# Designing a minibinder against a luciferase domain-containing protein

The target, a luciferase domain-containing protein from Pseudomonadota: MLKISPREGPRPDTTPCAPHTQISQNPDATSYSAFKDRAFDFPFVTRQPSMISVPGAEALCLEQGRGCGCREAFMIGNEFAHVHPPQDGSLHMMLPEDAVPQIVDLGWAEPHPMAAAGMIPSTAVMVYAPRNNAEIETVLDLLRLSYDFACGKLGRVDSFVL

The starting binder, 80 residues long: QFHEPDRLFMKLDKDGNYVIYKLDKDGKYLKVAKFNPKTKTMDVTQPEFGKEVDPSEVEGAISFADLSEQELRDLYKGLE

In silico complex, binder last:
Amino acid sequence: MLKISPREGPRPDTTPCAPHTQISQNPDATSYSAFKDRAFDFPFVTRQPSMISVPGAEALCLEQGRGCGCREAFMIGNEFAHVHPPQDGSLHMMLPEDAVPQIVDLGWAEPHPMAAAGMIPSTAVMVYAPRNNAEIETVLDLLRLSYDFACGKLGRVDSFVL
Amino acid sequence: QFHEPDRLFMKLDKDGNYVIYKLDKDGKYLKVAKFNPKTKTMDVTQPEFGKEVDPSEVEGAISFADLSEQELRDLYKGLE
């Protein structure tokens, strides 16, 4: 299973409401570009403008017929994650409910404010922007977990250990 | 496509904002958010959010299950 070290340093500052953005510890152009060069490289995933995020945000959308049928694995339609523009650099993604507390406790993520309020599934999180090559690898591992969740490769009860 | 719309309700307040309520699994109504329809912003930060309210407060509220797809998209713009 995923072996994830704690994120180094304090949590980034984020807005406490929607729109939910990361406002400190944002990546430099090199790290942002390096991450995005790899962020969309999953089978049956299309890279397109996010259906619900700010202009410049790019979505990971799973091809029709490949999804788990689980509403908690998608933000809207077939979009299961998106990458915010470079000023932000964070991601919103849907992660398996049982994995969320540990990923948050290790400092990589926080619940989406509307998820914390109970208006959207508790699977919705922000993952903080990766700042260097090691963090890029970790965030790509989280994004793969989100992808596997959307594809139905990880049932909610039996399939994943963090 | 939208999370549990039959458990979410909204009611216009005197200031022109929608107060958002959630029916929890125990049958209790919670005040959870306030939506400003002019700015299309959702506030979840007030201290009263998450607290139980008397069911009479929710009388006349609009169920999210009765909203059009466009109305729901406007409410959920805050997923950005």

The site consists largely of loops. Target M119 lies among binder H3, L8, I20, M42, F64 and Y76. The binder's N-terminus sits by target R71, its V44–T45 loop meets target P16, P113 and A117, and its C-terminus reaches target I52 and H92.

All structures and outcomes here are computed, not measured, with each effect judged by comparing predicted interfaces. Each trial makes one mutation in the baseline, the best design so far.

## The N-terminal loop and the strands facing target G118 and M119

Q: Gain, loss or no change from F2→L?

A: A predicted loss, so F2 stays. Leucine keeps this loop position's backbone hydrogen bond to target R71, but binder Y76 loses its contact with target M114 and its bond to the M119 backbone. The smaller side chain may alter how the binder sits.

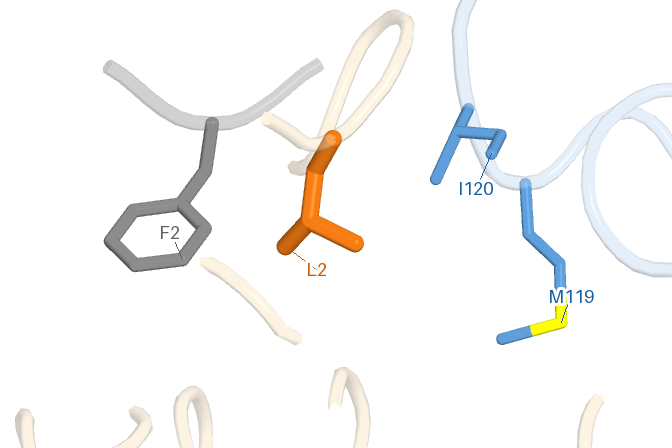
F2→L, with the old side chain in gray, the new one in orange, and target M119 and I120 in blue. Here and below, any dashes link polar atoms that lie close in one sampled model; the description keeps to bonds found in a majority of the models.

Q: Following Q1→N, how does the binder compare with the baseline?

A: It is predicted to bind better and becomes the baseline. Glutamine only grazes target R71, whereas asparagine rests against it, hydrogen-bonds to the target backbone at R71 and F74, and pairs its own backbone with that of target M75. The shorter amide seems to have the right reach.

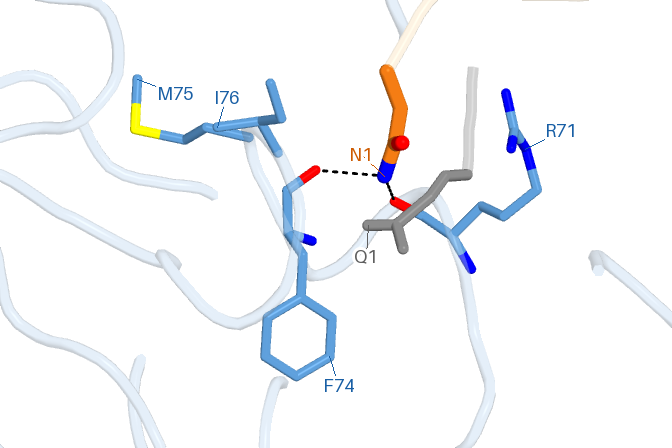
Q1→N beside target R71, F74, M75 and I76, with the old binder laid onto the new pose.

Q: Does L8→Q make the binder bind better?

A: No, predicted binding is worse, and L8 stays. Both residues touch target M119 from the first strand, and glutamine adds a hydrogen bond to its backbone. That apparently does not repay putting a polar group beside a greasy methionine.

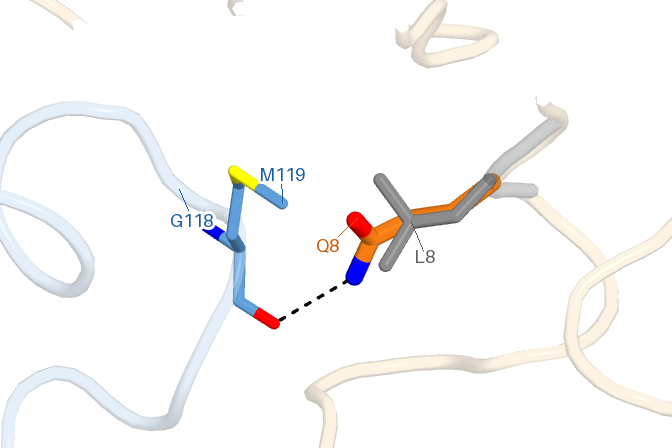
L8→Q beside target G118 and M119.

Q: In the model, does F2→M tighten or loosen the complex?

A: It loosens the modelled complex and is dropped. In this baseline, binder F2 lies against target M119 and I120. Methionine keeps the backbone bond to target R71 but touches M114 instead, suggesting that a flexible chain is a poor substitute for the ring.

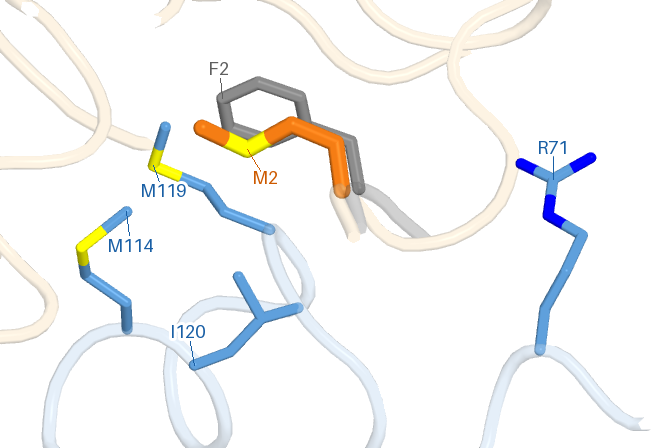
F2→M with target R71, M114, M119 and I120.

Q: Would F2→I be a step backward?

A: Yes, predicted binding worsens greatly, so F2 remains. Isoleucine only brushes target M119, losing both the I120 contact and the bond to R71. Leucine, methionine and isoleucine all fall short, so aromatic shape probably matters beyond hydrophobicity.

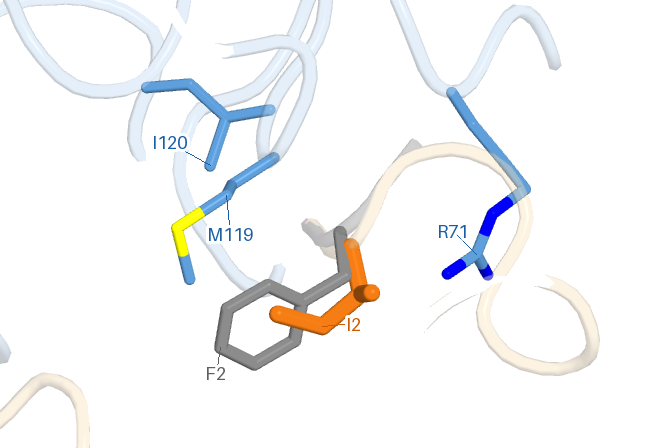
F2→I with target R71, M119 and I120.

Q: Gain, loss or no change from L8→Y?

A: A large predicted loss, and L8 is kept. Tyrosine still touches target M119 and bonds to the G118 backbone, but binder M42 loses its contact with that methionine. Like glutamine, tyrosine brings polarity into a nonpolar cluster, and its bulk may crowd it too.

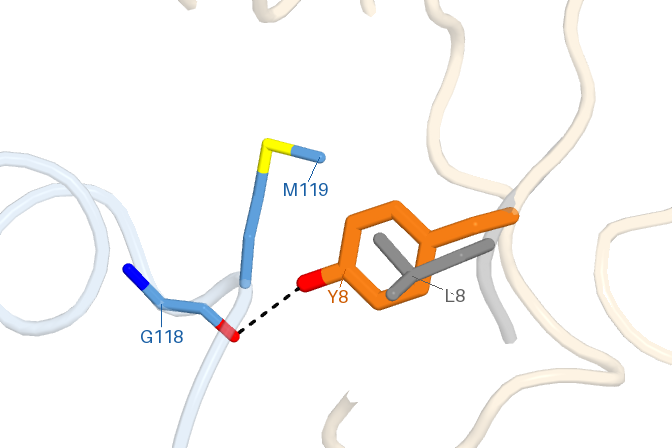
L8→Y beside target G118 and M119.

Q: Following K22→Y, how does the binder compare with the baseline?

A: It is predicted to bind far worse, so K22 stays. This second-strand lysine makes only glancing contact with target G118. The tyrosine variant cannot be placed reliably, so contacts offer no explanation.

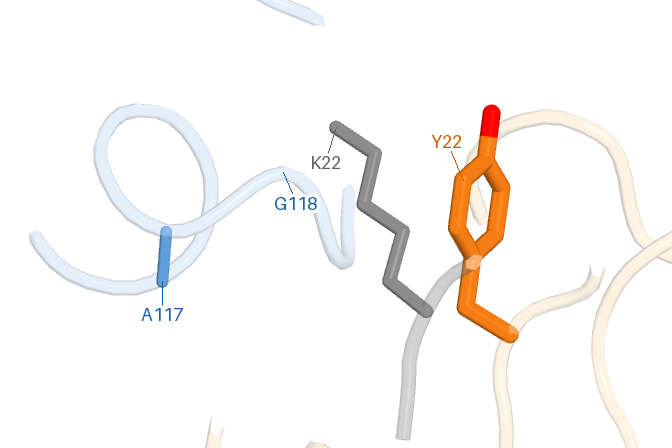
K22→Y near target A117 and G118.

Q: Does N1→H improve binding?

A: No, predicted binding stays about the same, and N1 is retained. Histidine keeps the bonds to the target backbone at R71 and M75, loses the one at F74, and adds contact with target P121. These changes may roughly cancel.

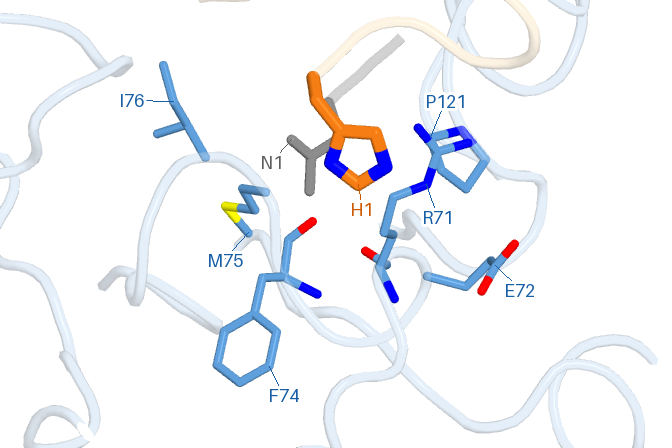
N1→H with target R71, F74, M75 and P121.

## Around target P16–P19 and M119

Q: In the model, does T39→E tighten or loosen the complex?

A: It tightens the modelled complex greatly and joins the baseline. Neither residue at this loop position makes lasting contact with the target. Nearby, however, binder T41 gains contact with target P19, binder D43 meets target C17, and binder M42 pairs its backbone with that of target A18. The benefit seems indirect, perhaps from settling the fourth strand against this target loop.

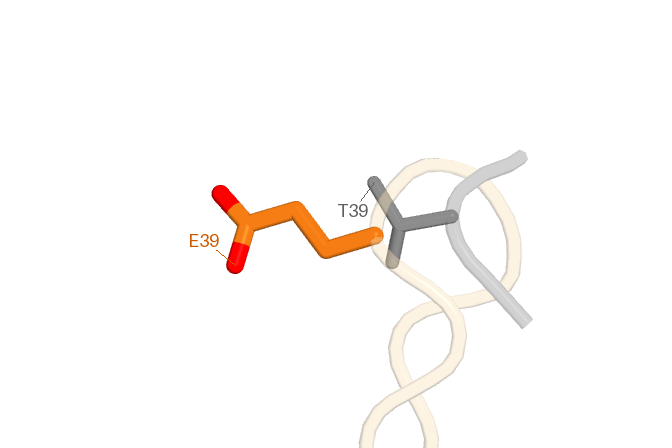
T39→E, with no target residue close enough to be drawn.

Q: Would H3→Y be a step backward?

A: Yes, a large one in the prediction, so H3 stays. Histidine lies against target I120 and P121, with a backbone bond to M119. Tyrosine trades these for a backbone bond to target R71, while binder N1 loses its bonds to target R71 and F74. The larger ring appears to rearrange the N-terminal loop.

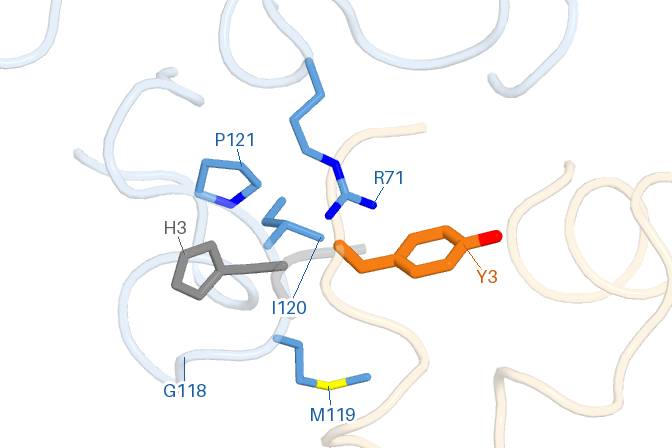
H3→Y with target R71, M119, I120 and P121.

Q: Gain, loss or no change from L8→Q, now that the baseline carries E39?

A: A large predicted loss, and leucine stays. Glutamine again adds a bond to the target M119 backbone, but binder Y76 loses contact with target M114 and I120. Every replacement tried here adds a hydrogen bond yet fares worse, which suggests that nonpolar fit matters more.

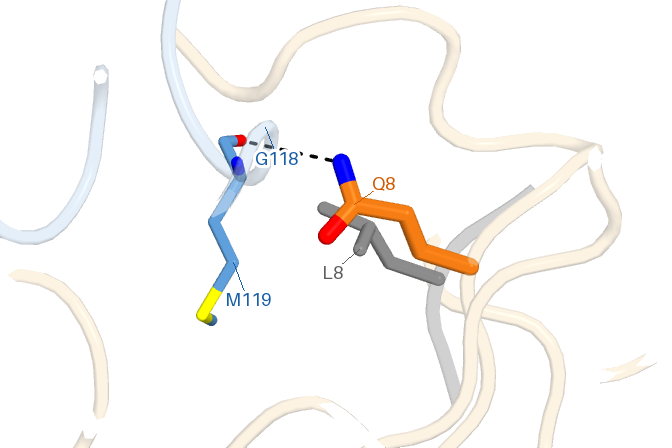
L8→Q next to target G118 and M119.

Q: Following M42→D, how does the binder compare with the baseline?

A: Predicted binding is far worse, so M42 remains. This fourth-strand methionine contacts target M114 and M119 and pairs its backbone with that of A18. Aspartate merely skims target C17 and A18, and binder V44 and T45 lose contacts too. A short, charged side chain is probably ill suited to this hydrophobic patch.

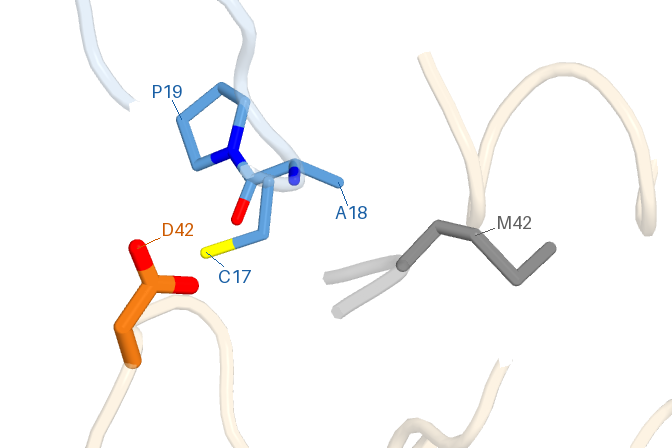
M42→D near target C17, A18 and P19, with the old binder laid onto the new pose.

Q: Does T45→W make the binder bind better?

A: No, it is predicted to bind worse and is dropped. The loop threonine touches target P16 and C17, whereas tryptophan engages only P16, adding a bond to its backbone. Binder T41 and D43 lose their contacts with target P19 and C17, so the bulky ring may disturb the adjoining strand.

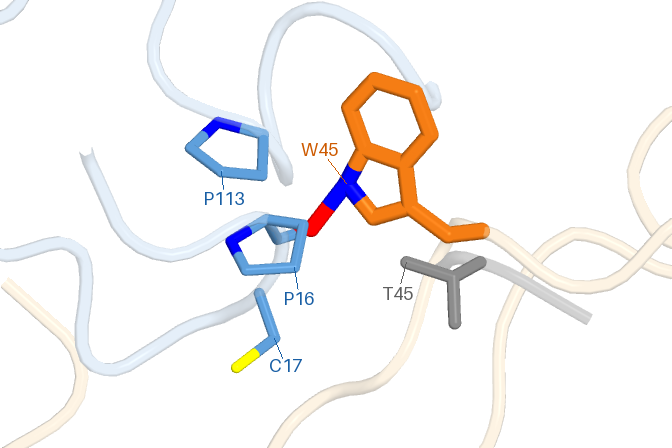
T45→W with target P16, C17 and P113.

## The binder's chain ends and the loop facing target P113

Q: In the model, does E80→Y tighten or loosen the complex?

A: It tightens the modelled complex and is carried forward. The C-terminal glutamate makes polar contacts with target S53, H82, H84 and H92, largely through its backbone. Tyrosine keeps the backbone bonds to target I52 and H92, adds one to H112, and nestles against I52, M75, I76 and I120. Covering this hydrophobic surface plausibly outweighs the lost bonds. Binder N1 also shifts from target R71 and F74 to the G77 backbone.

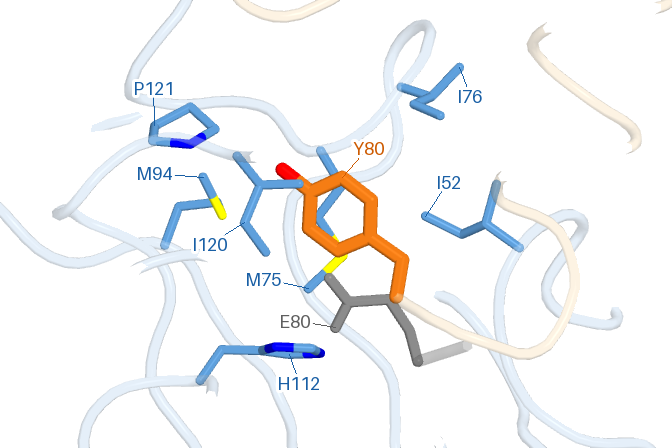
E80→Y with target I52, M75, I76, H112 and I120.

Q: Would H3→P be a step backward?

A: No, the prediction is more like standing still, and H3 stays. Proline preserves histidine's contacts with target M119, I120 and P121 and adds G118, while binder K22 loses its hold on that glycine. A compact ring seems sufficient here.

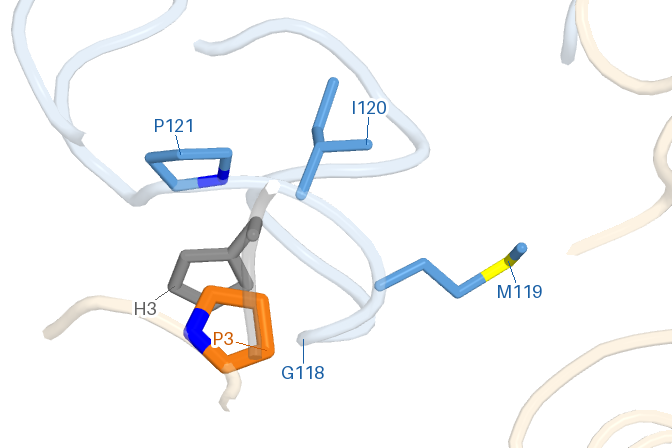
H3→P beside target G118, M119, I120 and P121, with the old binder laid onto the new pose.

Q: Gain, loss or no change from H3→D?

A: A predicted loss, leaving the baseline unchanged. Aspartate still touches target I120 and P121 but swaps packing against M119 for a backbone bond. Binder Y76 also loses target M114 and I120. A negative charge may be unwelcome on this nonpolar surface.

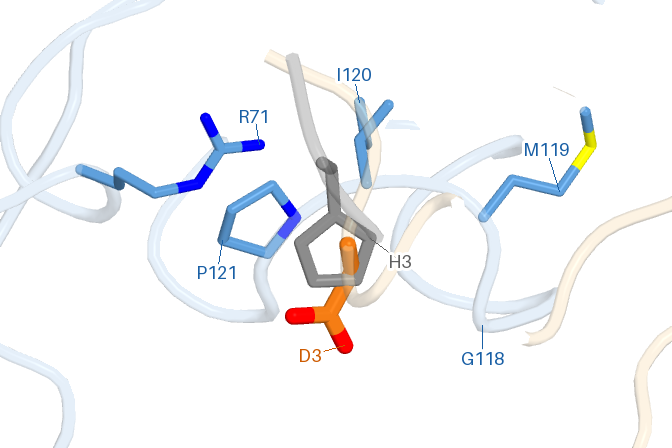
H3→D with target R71, M119, I120 and P121.

Q: Following V44→M, how does the binder compare with the baseline?

A: It is predicted to bind comparably, and V44 is kept. Valine contacts target P113 and A117, while methionine reaches C17, P113 and M114. This loop position seems to accept either hydrophobic side chain.

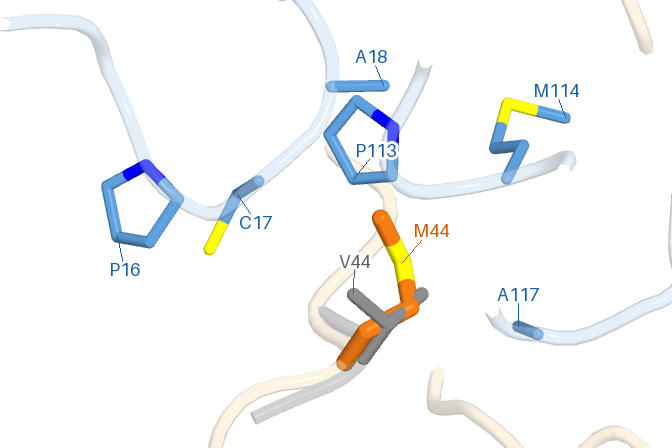
V44→M with target C17, P113, M114 and A117.

## The whole interface

The best design carries Q1→N, T39→E and E80→Y. Its interface is modelled with confidence, and it is predicted to bind far better than the starting binder.

Its sequence: NFHEPDRLFMKLDKDGNYVIYKLDKDGKYLKVAKFNPKEKTMDVTQPEFGKEVDPSEVEGAISFADLSEQELRDLYKGLY

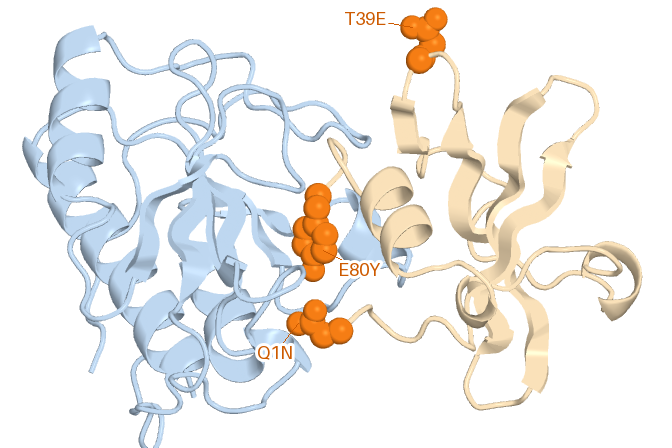
The final complex, with the target in pale blue, the binder in pale orange and the side chains that differ from the start as orange spheres.

The predictions favor a largely nonpolar cradle for target M119, built from binder L8, I20, M42 and F64, with Y76 bonding to that methionine's backbone. At the binder's ends, they favor asparagine or histidine at position 1, phenylalanine at 2, histidine or proline at 3, and tyrosine over glutamate at 80. They also favor binder residues 41–45 lying along target P16–P19, with glutamate nearby at 39, valine or methionine at 44, and threonine over tryptophan at 45.

The predictions argue against aliphatic replacements at binder position 2, polar groups at 8, aspartate at 3 or 42, and tyrosine at 3 or 22. On this target, an added hydrogen bond alone is a poor guide to predicted binding, and preserving the surrounding packing appears to matter more.